# Design review: a minibinder for a Desulfuromonadales cation transporter

The target was a cation transporter from Desulfuromonadales, possibly a single domain of it.

Target sequence: MTETRKRQAITELFRVADYARIAHHIRGRIRIKFPLAAKKGLADIALESLAGQLPGVQHYRINGKNGSLVIDYDPAVIPCQMWERIINSAPEGRPALAEELLSIWTHSLEGEQA

Starting binder sequence: NVELEDYSDEELEDYFEDFLEDLKEGGMRRETAERELEYKRKFLERLKKAGETKRYRKFKRLFNKLEREYKKMIA

In silico complex, binder last:
């Protein structure tokens, strides 16, 4: 995956984060809720594709009935706090956070490329 | 960080059912499943201590389903 593609995915991730609420979070599994307004606001984003592209994501489930997304992830790849930082991020902090996520993504792929 | 007692019963039921469906699908790491069970077990203990008998009985029944599916997963 190219750096340009990764940066595009991170931009989409912040758009998703604007609607997201952490419903519960334990080490390695996060459940995220979206209000009905997210249906319109994120209509152009394939949440499944975005979730599947992130480094360390092992499994995900979307429940359209209750507006939830559950992600199982490897905490050794993505620190638990990163999810909360992304979802709670203010716009002015996002460029620095994007560079951190890009660095995590780059290092994870270098060790795992086949 | 989120207090489960403050959610509606409907939201809690969805939370338990989302986990149940993932257990049935398989592929969940044992460590993750055990953390979810422990988190929910602690919630039930708090309901019992608070005397919320109806709520305790409802979610204990759901929890027993979770435990049965977990035992199948690790068998």
């Amino acid at each position: 995956m190219t750096e340009t593609r990764k940066r595009q995915a991170i931009t989409e991730l912040f758009r998703v984060a604007d609607y997201a609420r952490i419903a519960h979070h334990i080490r390695g599994r996060i459940r995220i809720k979206f209000p009905l307004a997210a249906k319109k606001g994120l209509a152009d984003i394939a949440l499944e594709s975005l979730a599947g592209q992130l480094p360390g994501v092992q499994h995900y489930r979307i429940n359209g009935k209750n507006g939830s997304l559950v992600i199982d992830y490897d905490p050794a790849v993505i620190p638990c706090q990163m999810w909360e930082r992304i979802i709670n991020s203010a716009p002015e902090g996002r460029p620095a956070l994007a560079e951190e996520l890009l660095s995590i993504w780059t290092h994870s792929l270098e060790g795992e490329q086949a | 960080n989120v207090e489960l007692e403050d959610y509606s019963d409907e939201e809690l039921e969805d939370y338990f059912e989302d986990f149940l469906e993932d257990l049935k699908e398989g592929g969940m790491r044992r460590e993750t499943a055990e953390r979810e069970l422990e988190y929910k077990r602690k919630f039930l203990e708090r309901l019992k201590k608070a005397g919320e008998t109806k709520r305790y009985r409802k979610f204990k029944r759901l929890f027993n389903k979770l435990e049965r599916e977990y035992k199948k997963m690790i068998a």

All structures and changes in binding described here were predicted, and none was measured.

## 1. Y15→F

Binder Y15, in the first helix, lay against target H24 and R31. With phenylalanine there, the modelled interaction got stronger, and this candidate became the current lead. F15 kept only the R31 contact, while binder E36 and Y39 picked up target H24. Binder D18 gained contact with target R61 and lost a hydrogen bond to target S68. The site may have suited a ring without a polar hydroxyl.

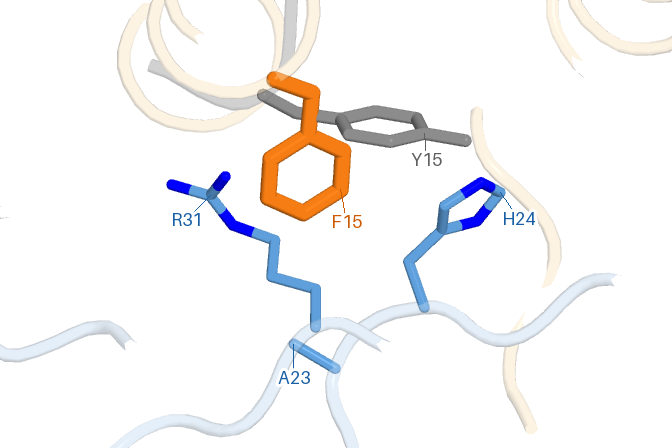
Y15→F, with the old side chain in gray, the new one in orange, and target A23, H24 and R31 in blue. Each close-up shows one of several predicted models, with close polar atoms joined by dashes; a bond that most other predictions lack is treated as absent in the text.

## 2. Y39→S

In the second helix, binder Y39 rested on target H24 and I26. The serine candidate was predicted to bind far more weakly. It could not be placed reliably on the target, probably because serine was too small to cover that patch.

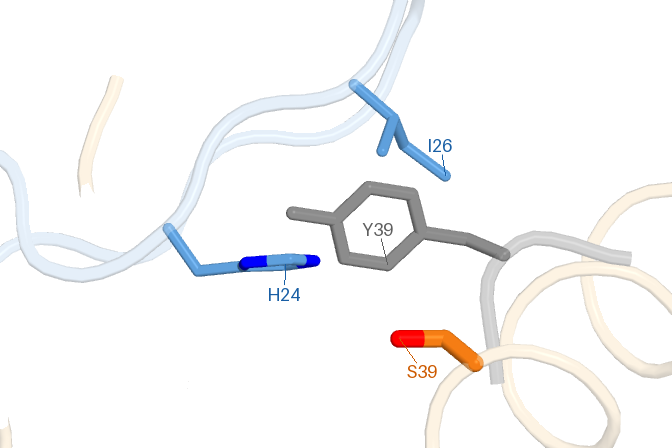
Y39→S beside target H24 and I26.

## 3. E21→R

This replacement reversed the charge of binder E21, a first-helix residue that only grazed target R61. The modelled interaction became much stronger, and R21 was carried forward. The arginine lay against target R61 despite their shared positive charge, so the contacts alone did not explain the gain.

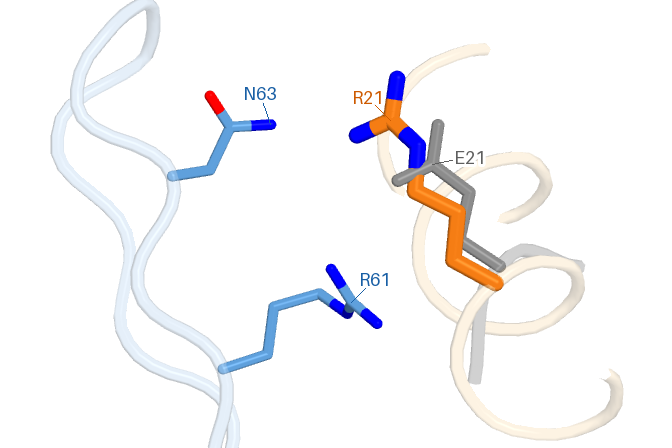
E21→R near target R61 and N63.

## 4. F15→I

Binder F15, which leaned on target R31, was changed to isoleucine. The replacement was predicted to be harmful. I15 touched both H24 and R31 on the target, but a branched side chain may have matched arginine's flat guanidinium group less well than a ring did.

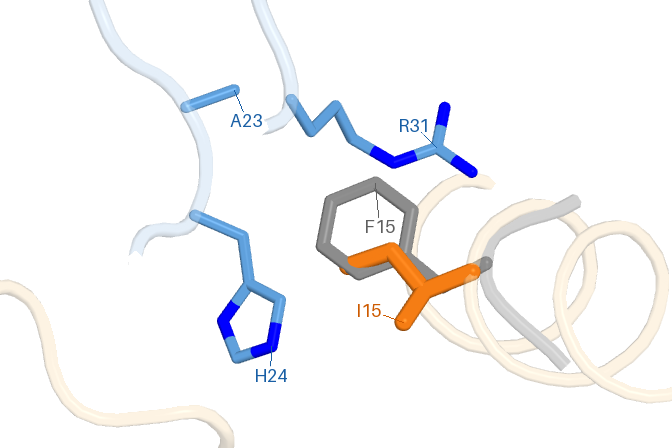
F15→I with target A23, H24 and R31.

## 5. D18→G

From the first helix, binder D18 formed a salt bridge with target R31, hydrogen-bonded to N63 and touched R61. Glycine made the modelled interaction far weaker. No dependable binding arrangement emerged, likely because the carboxylate's contacts were gone and glycine also tends to loosen helices.

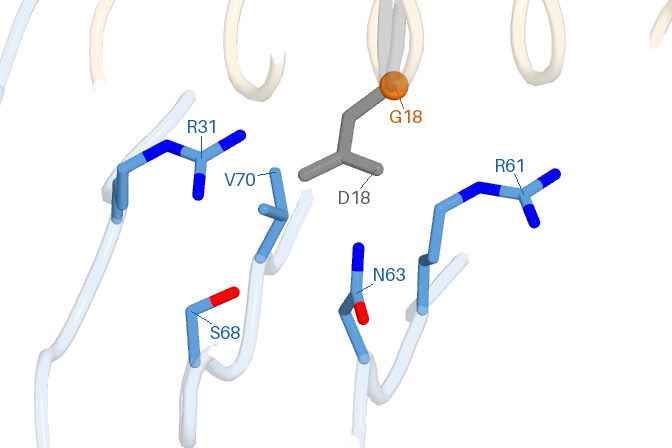
D18→G laid onto the current lead's pose, among target R31, R61, N63, S68 and V70.

## 6. D22→N

One turn along, binder D22 made salt bridges with target R29 and R61, touched H59 and sat near the like-charged D72. With asparagine, the candidate was predicted to bind much more weakly. Its position on the target became uncertain. Since the two side chains are similar in size, the negative charge was probably what mattered.

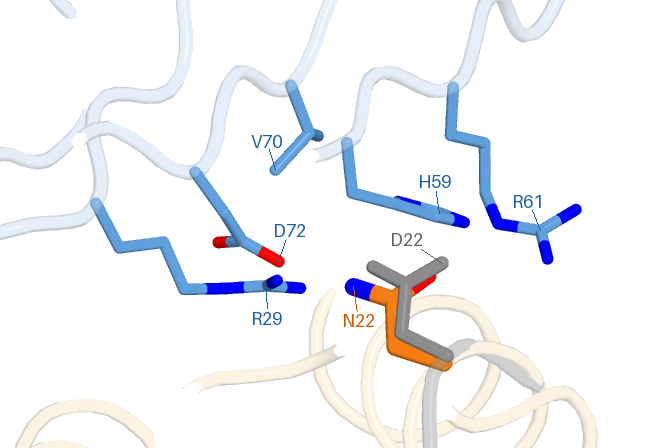
D22→N superimposed on the current lead's pose, with target R29, H59, R61, V70 and D72.

## 7. R21→N

Asparagine replaced binder R21, which lay alongside target R61. Predicted binding was about the same, and the current lead kept its arginine. N21 hardly reached R61, suggesting that the earlier gain came mostly from removing glutamate, perhaps by easing repulsion within a very acidic helix.

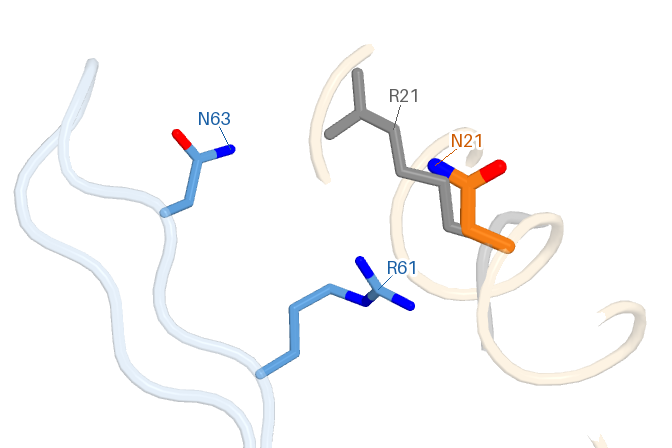
R21→N near target R61 and N63.

## 8. F15→E

This candidate put glutamate where binder F15 met target R31. The modelled interaction weakened sharply. The binder shifted, and E15 only brushed target R29 and R31. Even beside arginines, this position appeared to need nonpolar surface more than an opposite charge.

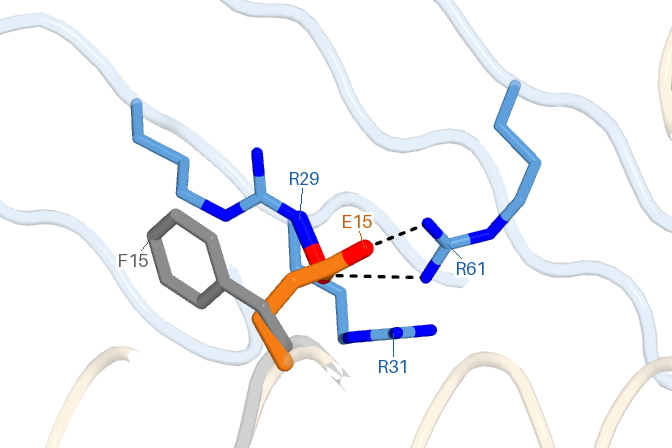
F15→E with the earlier binder laid onto the new pose, showing target R29, R31 and R61.

## 9. R35→K

Binder R35, in the second helix, ran along target R27 and hydrogen-bonded to its backbone, despite their like charges. The lysine version was predicted to bind more weakly. K35 made only marginal contact with target I26 and R27. With charge unchanged, the loss pointed to arginine's reach and broad, flat tip.

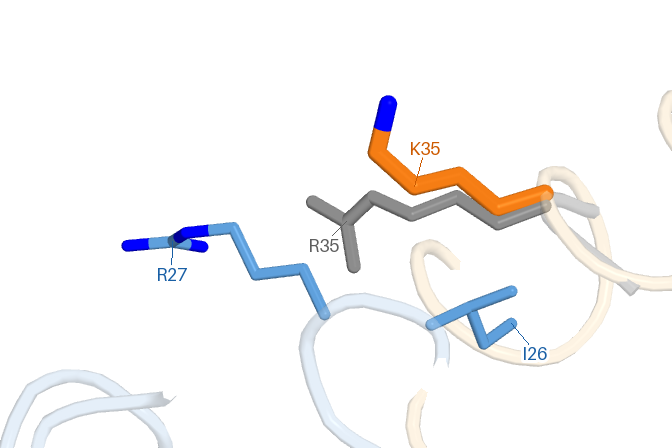
R35→K next to target I26 and R27.

## 10. F19→N

Binder F19, in the first helix, had only a glancing contact with target R29. Replacing it with asparagine was predicted to be very harmful. N19 touched R29 just as lightly, so the contacts offered no explanation. The ring may have supported the binder's own fold.

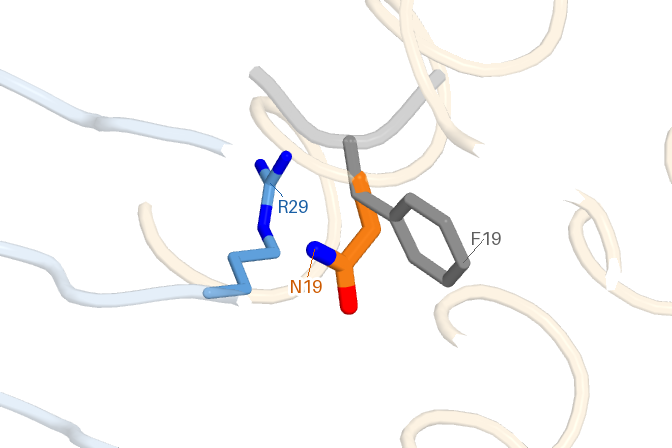
F19→N beside target R29.

## 11. M28→I

In the loop between the helices, binder M28 rested against target R29. Isoleucine was predicted to be harmless, but offered no clear gain and was not kept. I28 held the R29 contact and added target D72, while binder Y7 lost its packing against target A23. Either hydrophobic side chain seemed adequate here.

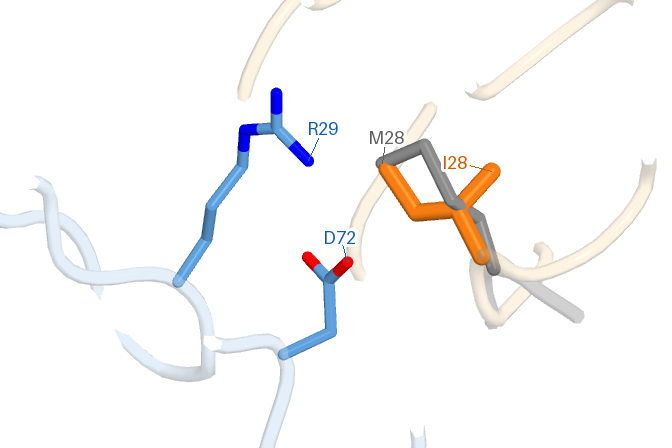
M28→I with target R29 and D72.

## 12. F15→Y

Binder F15, in contact with target R31, was returned to tyrosine, this time with binder R21 present. The modelled interaction was far weaker than the current lead's. No trustworthy placement was found. The direction agreed with the first candidate, again suggesting that the hydroxyl was poorly accommodated.

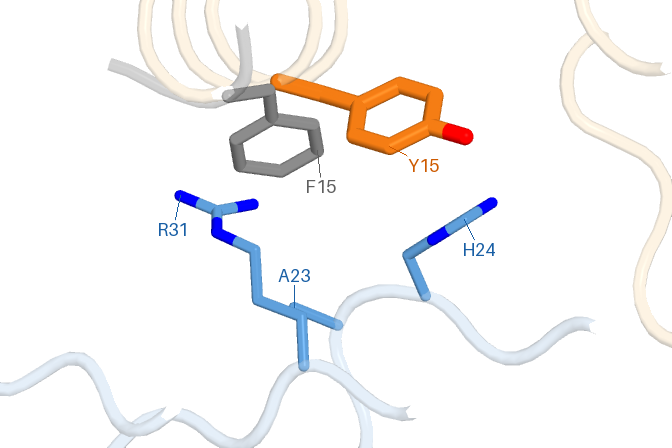
F15→Y near target A23, H24 and R31.

## 13. Y7→W

Binder Y7, in the loop before the first helix, touched target A23 and hydrogen-bonded to its backbone. The tryptophan candidate was predicted to bind much more tightly and became the current lead. W7 gave up the hydrogen bond but spanned target A23 and R31, so broader packing likely outweighed that loss. Binder F15, D22 and R35 gained packing against target H24, R29 and I26, respectively, while binder Y39 lost contact with I26.

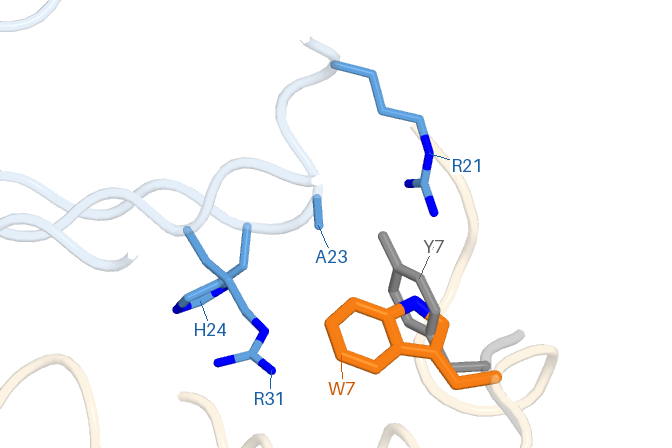
Y7→W among target R21, A23, H24 and R31.

## 14. R35→Y

Binder R35 now lay across target I26 and R27. Tyrosine in its place weakened the modelled interaction greatly. Y35 kept only the I26 contact, and binder D22 lost its packing against target R29. Like lysine, tyrosine apparently could not reproduce arginine's fit along target R27.

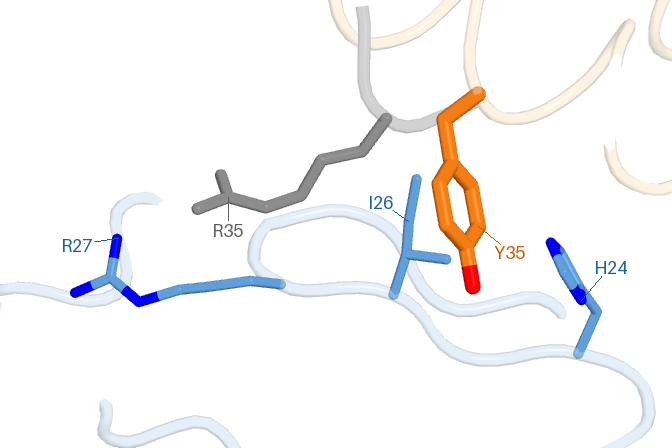
R35→Y with target H24, I26 and R27.

## 15. D14→G

Binder D14, in the first helix, hydrogen-bonded to target N66. The glycine replacement was predicted to be highly harmful. The candidate had no well-defined position on the target, which could have reflected the missing hydrogen bond, a less stable helix, or both.

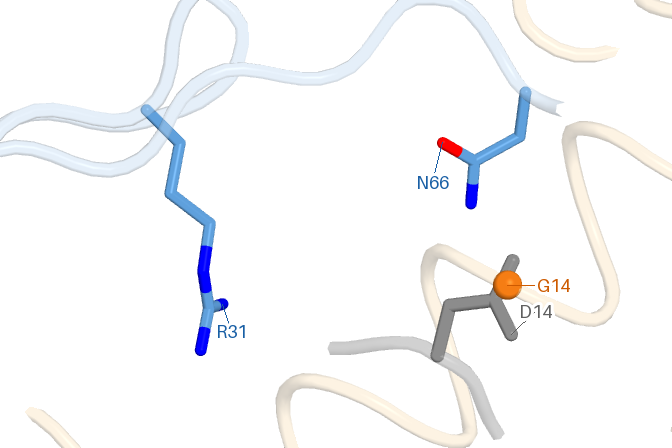
D14→G near target R31 and N66.

## 16. F15→A

Binder F15, by now against both target H24 and R31, was trimmed to alanine. The modelled interaction got weaker. A15 scarcely reached R31, and packing changed elsewhere: binder W7, D22 and M28 gained target H24, H59 and R29, respectively, while D22 lost packing against target R29 and binder R35 against target I26. These adjustments seemingly could not make up for the missing ring.

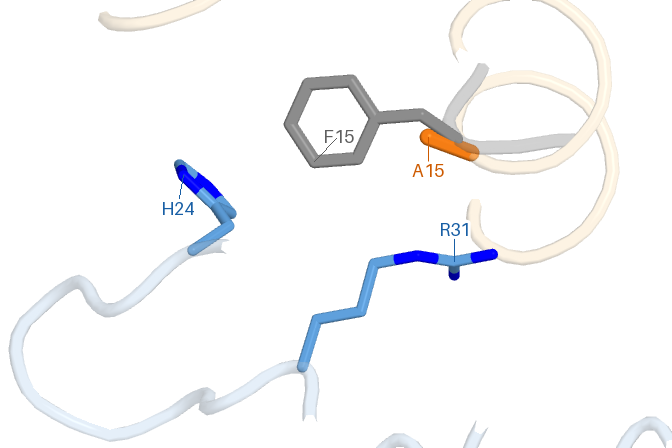
F15→A beside target H24 and R31.

## The final design

The best design was candidate 13, which carried Y15→F, E21→R and Y7→W. It was predicted to bind far more tightly than the starting binder, with a confidently modelled interface.

Final binder sequence: NVELEDWSDEELEDFFEDFLRDLKEGGMRRETAERELEYKRKFLERLKKAGETKRYRKFKRLFNKLEREYKKMIA

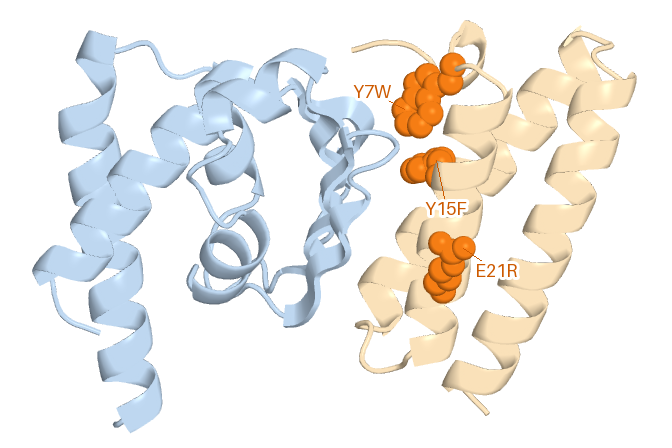
The final complex, with the target in pale blue, the binder in pale orange and the side chains that differ from the start as orange spheres.

## What this target wants from a binder

The predictions favored acidic side chains facing the arginines on the target's strands: binder D18 against target R31, and binder D22 between target R29 and R61. They also favored keeping binder D14, which hydrogen-bonded to target N66. Binder E11, E25 and E36 formed further salt bridges with target K33, R61 and R29, respectively, though they were never varied.

Around target A23, H24 and R31, the predictions favored aromatic binder residues: tryptophan at 7, phenylalanine at 15 and tyrosine at 39. Arginine at binder position 35 suited target I26 and R27 better than lysine or tyrosine did, and binder F19 was worth keeping despite its minimal contact. There was more freedom at binder position 21, where arginine and asparagine were comparable, and at 28, which accepted methionine or isoleucine.

On the binder, the predictions argued against glycine at 14 or 18, asparagine at 19 or 22, glutamate at 21 and serine at 39. At position 15, smaller nonpolar side chains weakened predicted binding, and the hydroxyl of tyrosine or the charge of glutamate weakened it much more.